Target, L-amino acid N-acyltransferase YncA from Alphaproteobacteria: MTPVTVETAEPDDAAGCAAIVNDWIDRTDWMPRIHTRAAVVDYYRRHVLPKRLAKVARRGTFGTVSGFLALEEEAGLITDLYCAQPGRGIGRRLLEAARTQADALRLWTFVANEGARRFYAREGFKEVRRTDGDNDERLPDVLLTWERAA

Starting nanobody (VHH), numbered sequentially along the chain: QVQLVETGGGLVQPGGSLRLSCTASGFPVGQYDMNWVRQAPGKGLEWLSLIVEGSDRTSYADSVKGRFTISRDNAKNTLYLQMNSLQPDDTAVYFCARRRYSLSSLSPDPFDHWGQGTQVTVSS

The predicted pose of the binder on its target:
Amino acid sequence: MTPVTVETAEPDDAAGCAAIVNDWIDRTDWMPRIHTRAAVVDYYRRHVLPKRLAKVARRGTFGTVSGFLALEEEAGLITDLYCAQPGRGIGRRLLEAARTQADALRLWTFVANEGARRFYAREGFKEVRRTDGDNDERLPDVLLTWERAA
Amino acid sequence: QVQLVETGGGLVQPGGSLRLSCTASGFPVGQYDMNWVRQAPGKGLEWLSLIVEGSDRTSYADSVKGRFTISRDNAKNTLYLQMNSLQPDDTAVYFCARRRYSLSSLSPDPFDHWGQGTQVTVSS
């Protein structure tokens, strides 16, 4: 039985990461499907994994990706944090990997994503501000921030 | 209506300095990650600098680190780029740009609003 590990993403992880996002979009009633599943895969392959710091959770080097995080390091901005099955501690482990890279982190999440908002509150993130849908999804969102205690 | 207007470009001799301004309207400049980007003649876009919303955290491309300084005046809703020790390679159109925030955007361009740019020419 191989434990789940958090590692730096490899280029071949793009399809697994995109699958988690695509599956989340398809099962989330309030989330619009704006782009095809194939377009999402291409986006992660060409524009996310090559350009951002990305961490994946999987069982061993060859295991299926069960969660991932992407970070724009210069901005301290988490652009992605997804788990295939929430509530198994994988999100916290991915977030801890980001915390080794930065003393301050921030992210946007949809107001409707109550599970994510509860998770980030438990992890010490604080709400800074909201928009009424100033995003491509046209959904209310909220900016959350975390800073390491001095 | 979101609008960004760059000013302060011009002709300068090598070793000289310029200060660019970017006046924002339609949104508070302090509530978005704001960036400077340039495009030299016949070349692609080059990211230069970032100032993070709600803080004084800044980041710079290696090509300008130590010579350029990004700053912001929230009361004037204006972003600045102080450029020192300018060289001919710094000749470009300079843009300010606002960071796009979208969880499902597939755009390779991280910026949702741009100014029209201001020309900087370092002659010699």

All structures and changes in binding described here were computed, not measured.

## Design 1: S59K

Relative to the starting nanobody, the first baseline, S59K was predicted to bind far worse. Binder Ser59, in CDR2, had rested against target Glu74 and hydrogen-bonded to its backbone. With lysine, no reliable binding mode emerged. Although the nearby target surface is acidic, a long side chain may not have fitted where the small hydroxyl did. The edit was dropped.

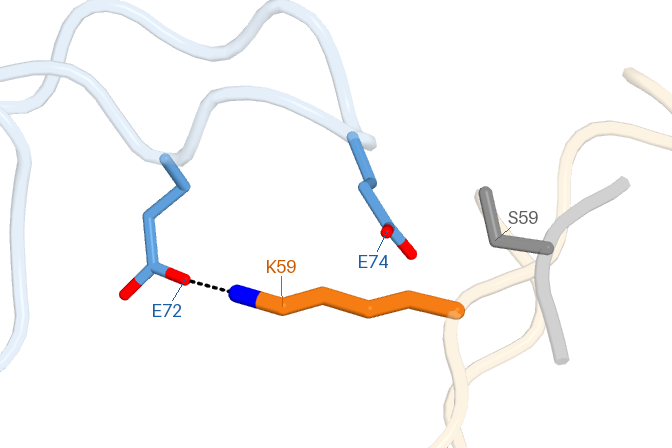
S59K is shown near target Glu72 and Glu74, with the old side chain in gray, the new one in orange and target residues in blue. Only one of the repeated predictions is pictured each time, with dashes for its possible hydrogen bonds; some don't hold up in repeat predictions, and the text doesn't count them.

## Design 2: Q31H

Q31H appeared to improve predicted binding and became the baseline. In CDR1, histidine kept both interactions of glutamine, a backbone hydrogen bond and packing with target Arg129. The differences lay in CDR3: binder Tyr101 gained packing and a hydrogen bond with target Thr79, and binder Ser104 reached target Ile34, while binder Leu106 left target Val40. Any benefit may therefore have been indirect.

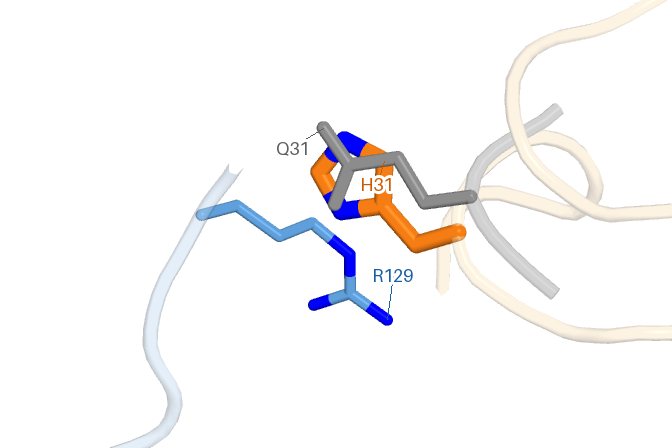
Q31H is shown beside target Arg129.

## Design 3: Y32E/R100V

In silico, Y32E/R100V lowered affinity sharply and was not kept. Binder Tyr32 had hydrogen-bonded to target Asp134, while binder Arg100 had lain against target Asp134 and Asn135 and formed a salt bridge with Asp136. The edited nanobody could not be placed with confidence. Adding a negative charge and removing a positive one beside this acidic loop was plausibly unfavorable, although the two effects were not separated.

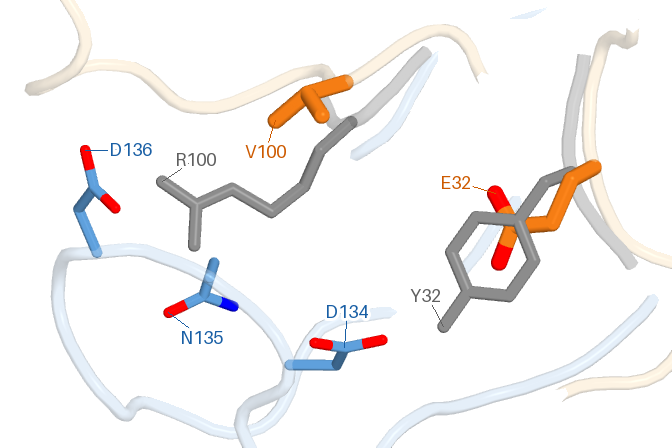
Y32E and R100V are shown with target Asp134, Asn135 and Asp136.

## Design 4: V52Y/R57S

V52Y/R57S, compared with the baseline, was predicted to reduce affinity greatly. In CDR2, Val52 had packed against target Arg106, and binder Arg57 had hydrogen-bonded to the backbone of target Ala104. No dependable complex was obtained afterward. Tyrosine may have crowded the valine's site, or serine may have been too short to replace arginine. Both edits were discarded.

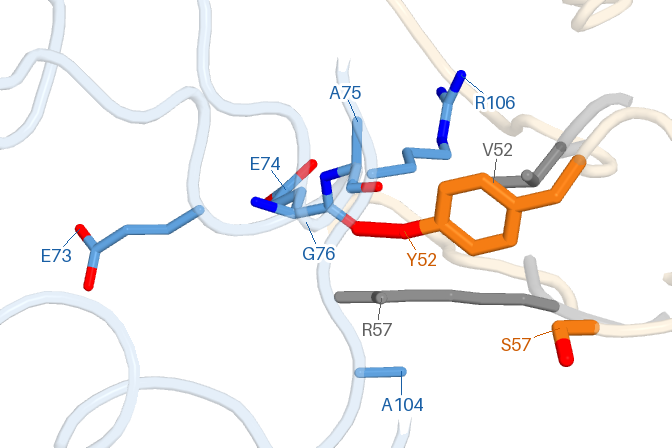
V52Y and R57S are shown with target Glu73 through Gly76, Ala104 and Arg106.

## Design 5: E53A/L103P

Relative to the baseline, E53A/L103P was expected to bind worse and was set aside. Binder Glu53 had formed salt bridges with target Arg106 and Arg129 and touched Leu143, whereas alanine made no lasting contact. At binder position 103, proline retained target Phe110 but exchanged Trp24, Met31 and Glu137 for Trp108, Thr109, Asn135 and Asp141. The lost salt bridges were a plausible cost, as was the lost backbone hydrogen bond to Glu137, but neither edit was tested alone.

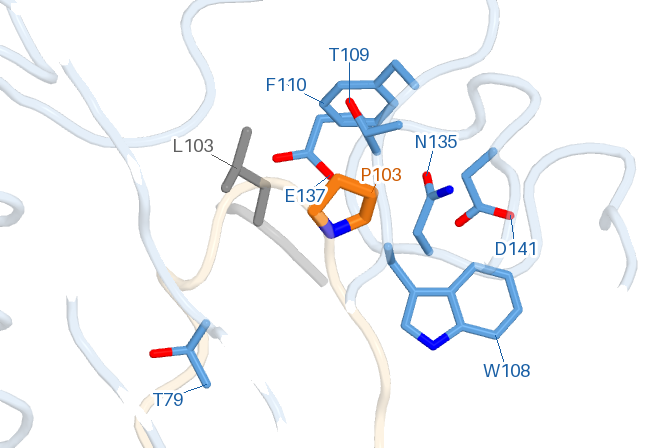
L103P is shown among target residues including Trp108, Phe110, Asn135 and Glu137.

## Design 6: P110G

P110G appeared to improve modelled binding and was carried forward with Q31H. Neither proline nor glycine at this CDR3 position made a persistent target contact. Elsewhere in the loop, Arg100 gave up target Asn135 and Asp136, gaining contact with Trp108 and a hydrogen bond to the Asp134 backbone. Glycine's flexibility may have let the loop settle differently. The contacts explained the gain only partly, since binder Leu103 lost target Phe110 and binder Arg99 approached the similarly charged target Arg52.

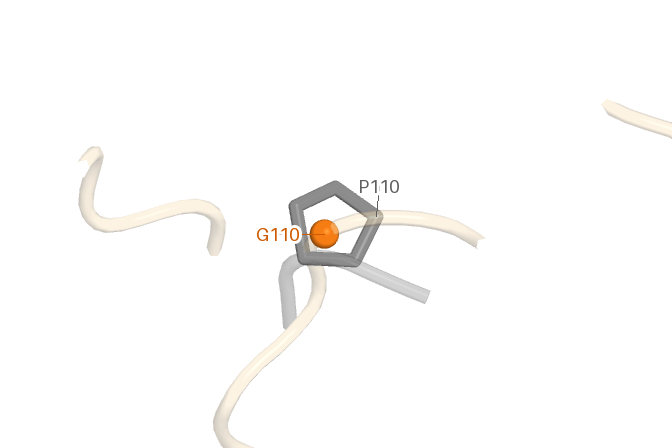
P110G is shown with no target residue close enough to draw.

## Design 7: G54F/R100K

In silico, G54F/R100K raised affinity, and both edits entered the baseline. Binder Gly54 had made no steady contact, whereas phenylalanine covered target Val128, Arg129 and Leu143. Binder Lys100 kept arginine's interactions with target Trp108, Asp141 and the Asp134 backbone, but packed against Asp134 instead of forming a salt bridge with it.

Binder Glu53 also engaged target Trp108, and binder Leu103 regained target Phe110, while binder His31 and Glu53 released target Arg129. Covering a largely nonpolar patch may have helped, but the gain could not be assigned to either edit.

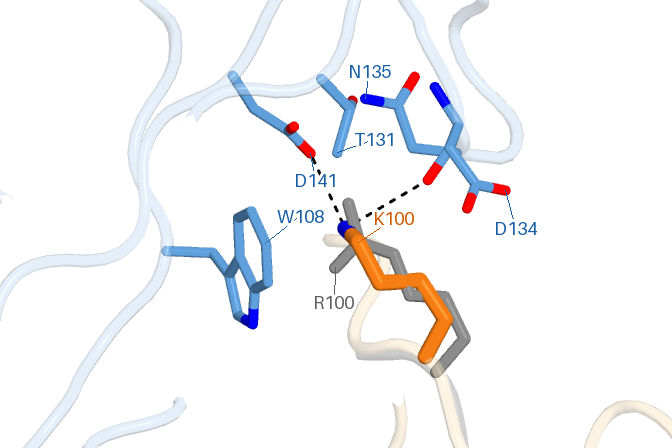
R100K is shown with target Trp108, Thr131, Asp134, Asn135 and Asp141.

## Design 8: Y32F

Y32F, compared with the baseline, was predicted to reduce affinity and was rejected. Binder Tyr32 had both packed against and hydrogen-bonded to target Asp134, which phenylalanine only grazed. Because the edit removed just the hydroxyl, the result suggested that this hydrogen bond mattered and that the ring alone was insufficient.

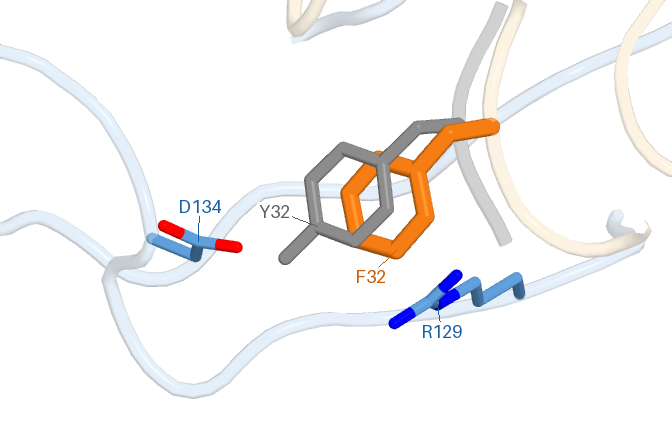
Y32F is shown with target Arg129 and Asp134.

## Design 9: K100R/P108G

Relative to the baseline, K100R/P108G was computed to bind far worse. Arginine at binder position 100 still engaged target Trp108 and the Asp134 backbone but lacked lysine's salt bridge to Asp141. Binder Pro108 had leaned on target His47 and made a backbone hydrogen bond to Lys51, whereas glycine scarcely reached His47. Binder Ser107 also lost its hydrogen bond to target Tyr43. Arginine had served in earlier baselines, making P108G the likelier, though unproven, cause. Neither edit was kept.

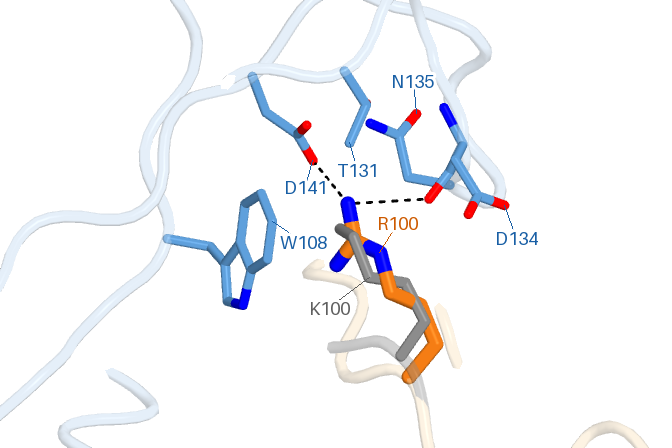
K100R is shown with target Trp108, Thr131, Asp134, Asn135 and Asp141.

## Design 10: Y32D

Y32D appeared to impair predicted binding severely and was dropped. Aspartate lost tyrosine's hold on target Asp134 and found no stable partner. Binder Lys100 gained a salt bridge to target Asp134 but lost its bond to that residue's backbone and its contact with target Trp108. The penalty exceeded that of Y32F, perhaps because aspartate also removed the ring and placed a negative charge near an acidic loop.

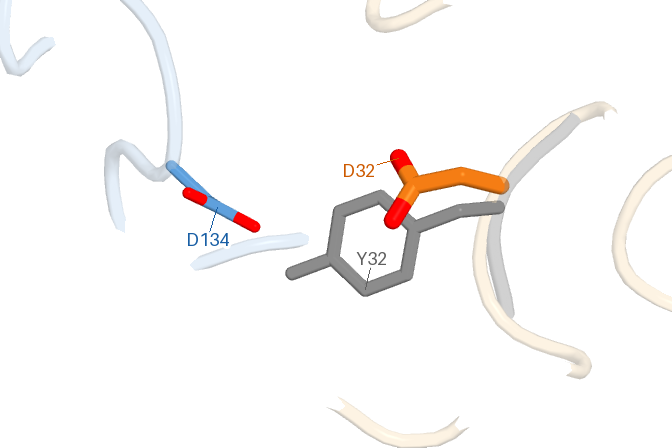
Y32D is shown near target Asp134.

## Design 11: S102M

In silico, S102M lowered affinity substantially, leaving the baseline unchanged. Binder Ser102 had nestled against target Asn135 and Asp136, hydrogen-bonding to the Asp136 backbone and to Glu137. Methionine maintained none of these interactions, and binder Ser105 lost its backbone hydrogen bond to target Asp136. This polar site probably suited a small hydroxyl group better than a long nonpolar side chain.

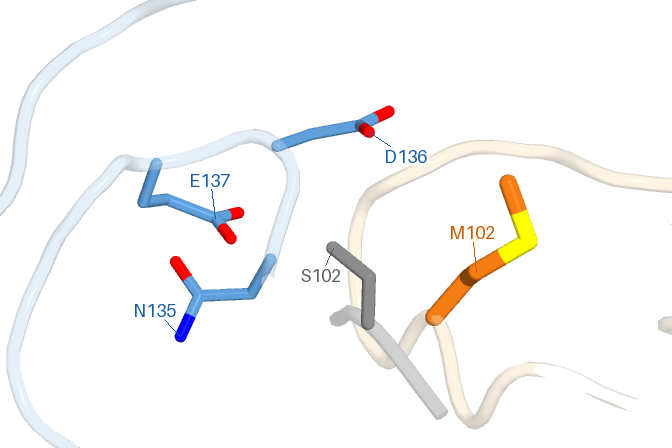
S102M is shown with target Asn135, Asp136 and Glu137.

## Design 12: H31V

H31V, compared with the baseline, was predicted to reduce affinity, so histidine was retained. Binder His31 no longer had a steady target contact in this baseline, whereas valine touched target Arg129. Other contacts also appeared, but binder Phe54 lost target Val128 and binder Pro108 lost its hydrogen bond to target Lys51. These mixed changes did not clearly explain the result.

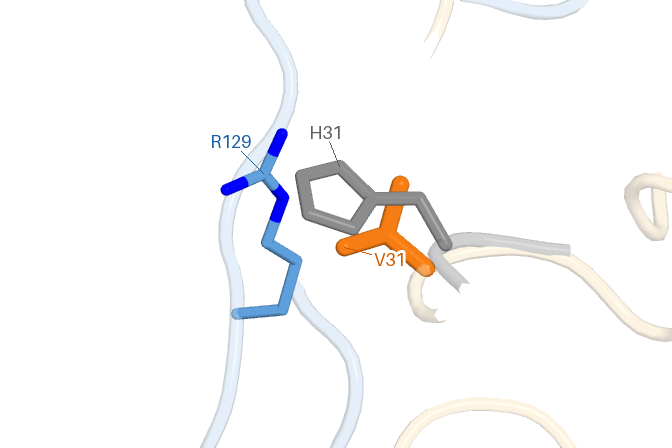
H31V is shown beside target Arg129.

## Design 13: S105P/P108G

Relative to the baseline, S105P/P108G was expected to bind much worse and was discarded. At binder position 105, proline, which has no amide hydrogen, replaced serine's backbone hydrogen bond to target Asp136 with contact to Tyr43. Binder Gly108 held neither target His47 nor Lys51. The nanobody shifted, costing binder Trp47 its packing and Ser59 its hydrogen bond with target Glu74. Together, the edits may have reshaped CDR3 enough to disturb distant contacts.

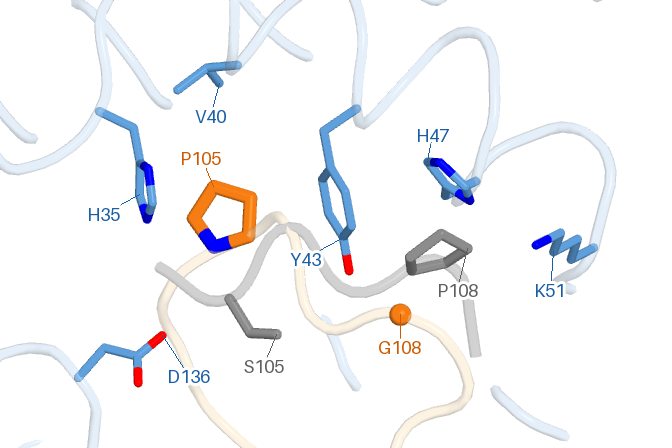
S105P and P108G are shown with target residues including Tyr43, His47, Lys51 and Asp136.

## Design 14: P108H

P108H appeared to impair computed binding strongly and was not adopted. Histidine lost proline's contacts with target His47 and Lys51, and binder Ser107 lost its backbone hydrogen bond to target Tyr43. This single edit agreed with both designs containing P108G, suggesting that the compact, rigid proline held this stretch of CDR3 against the target helix.

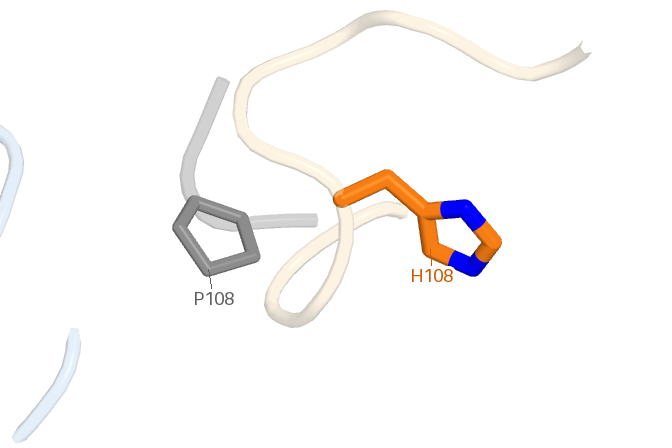
P108H is shown with the old binder laid onto the new pose and no target residue close enough to draw.

## Design 15: F54D

In silico, F54D left affinity about the same, and phenylalanine stayed in the baseline. Binder Asp54 still touched target Val128, Arg129 and Leu143 and added a salt bridge to Arg129, which binder His31 also engaged again. Charge pairing may have offset the smaller nonpolar surface, indicating that an aromatic ring was not essential here.

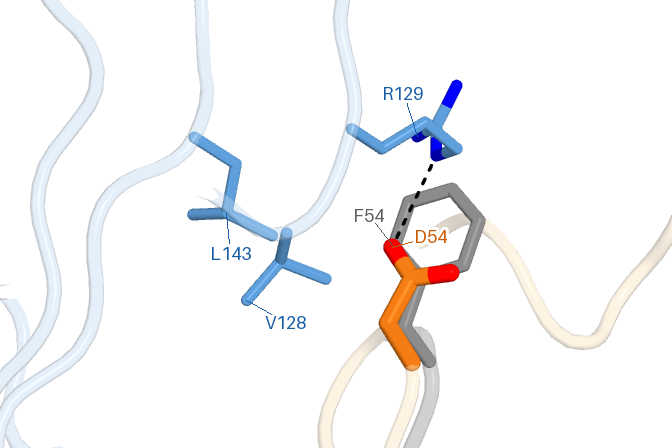
F54D is shown with target Val128, Arg129 and Leu143.

## Overall result and target preferences

The best nanobody was design 7, carrying Q31H/G54F/R100K/P110G. It was predicted to bind far better than the starting sequence, with a confidently modelled interface.

Final sequence: QVQLVETGGGLVQPGGSLRLSCTASGFPVGHYDMNWVRQAPGKGLEWLSLIVEFSDRTSYADSVKGRFTISRDNAKNTLYLQMNSLQPDDTAVYFCARRKYSLSSLSPDGFDHWGQGTQVTVSS

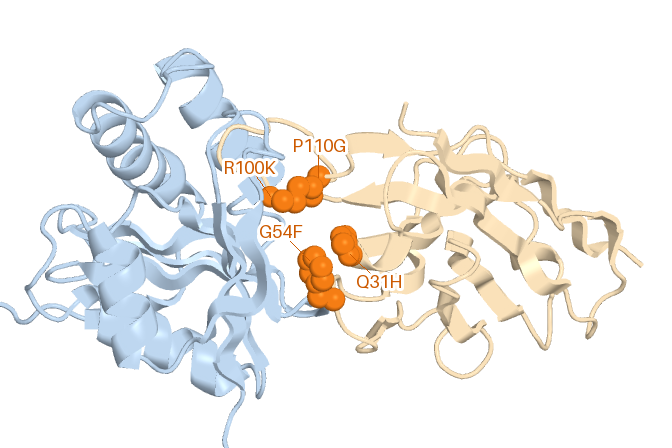
The whole final complex is shown with the target in pale blue, the binder in pale orange and side chains that differ from the start as orange spheres.

The predictions favored a binder that met the target's acidic Asp134–Glu137 loop with hydrogen-bond donors and positive charge: tyrosine at binder position 32, a small serine at 102, and lysine or arginine at 100. They also favored proline at binder position 108, against target His47, and glycine at 110, away from the contacts. Histidine outperformed glutamine and valine at binder position 31, for unclear reasons.

In CDR2, the favored arrangement kept Ser59 against target Glu74 and placed either phenylalanine or aspartate at binder position 54, over target Val128, Arg129 and Leu143. It also retained binder Val52 and acidic Glu53 beside target Arg106, and nonpolar binder Leu103 against target Met31 and Phe110, although these were probed only in paired edits.

The predictions argued against giving the binder an acidic residue or a ring without a hydroxyl at 32, lysine at 59 or methionine at 102, and against replacing its Pro108. New prolines at binder positions 103 and 105 also fared poorly, but only alongside other edits.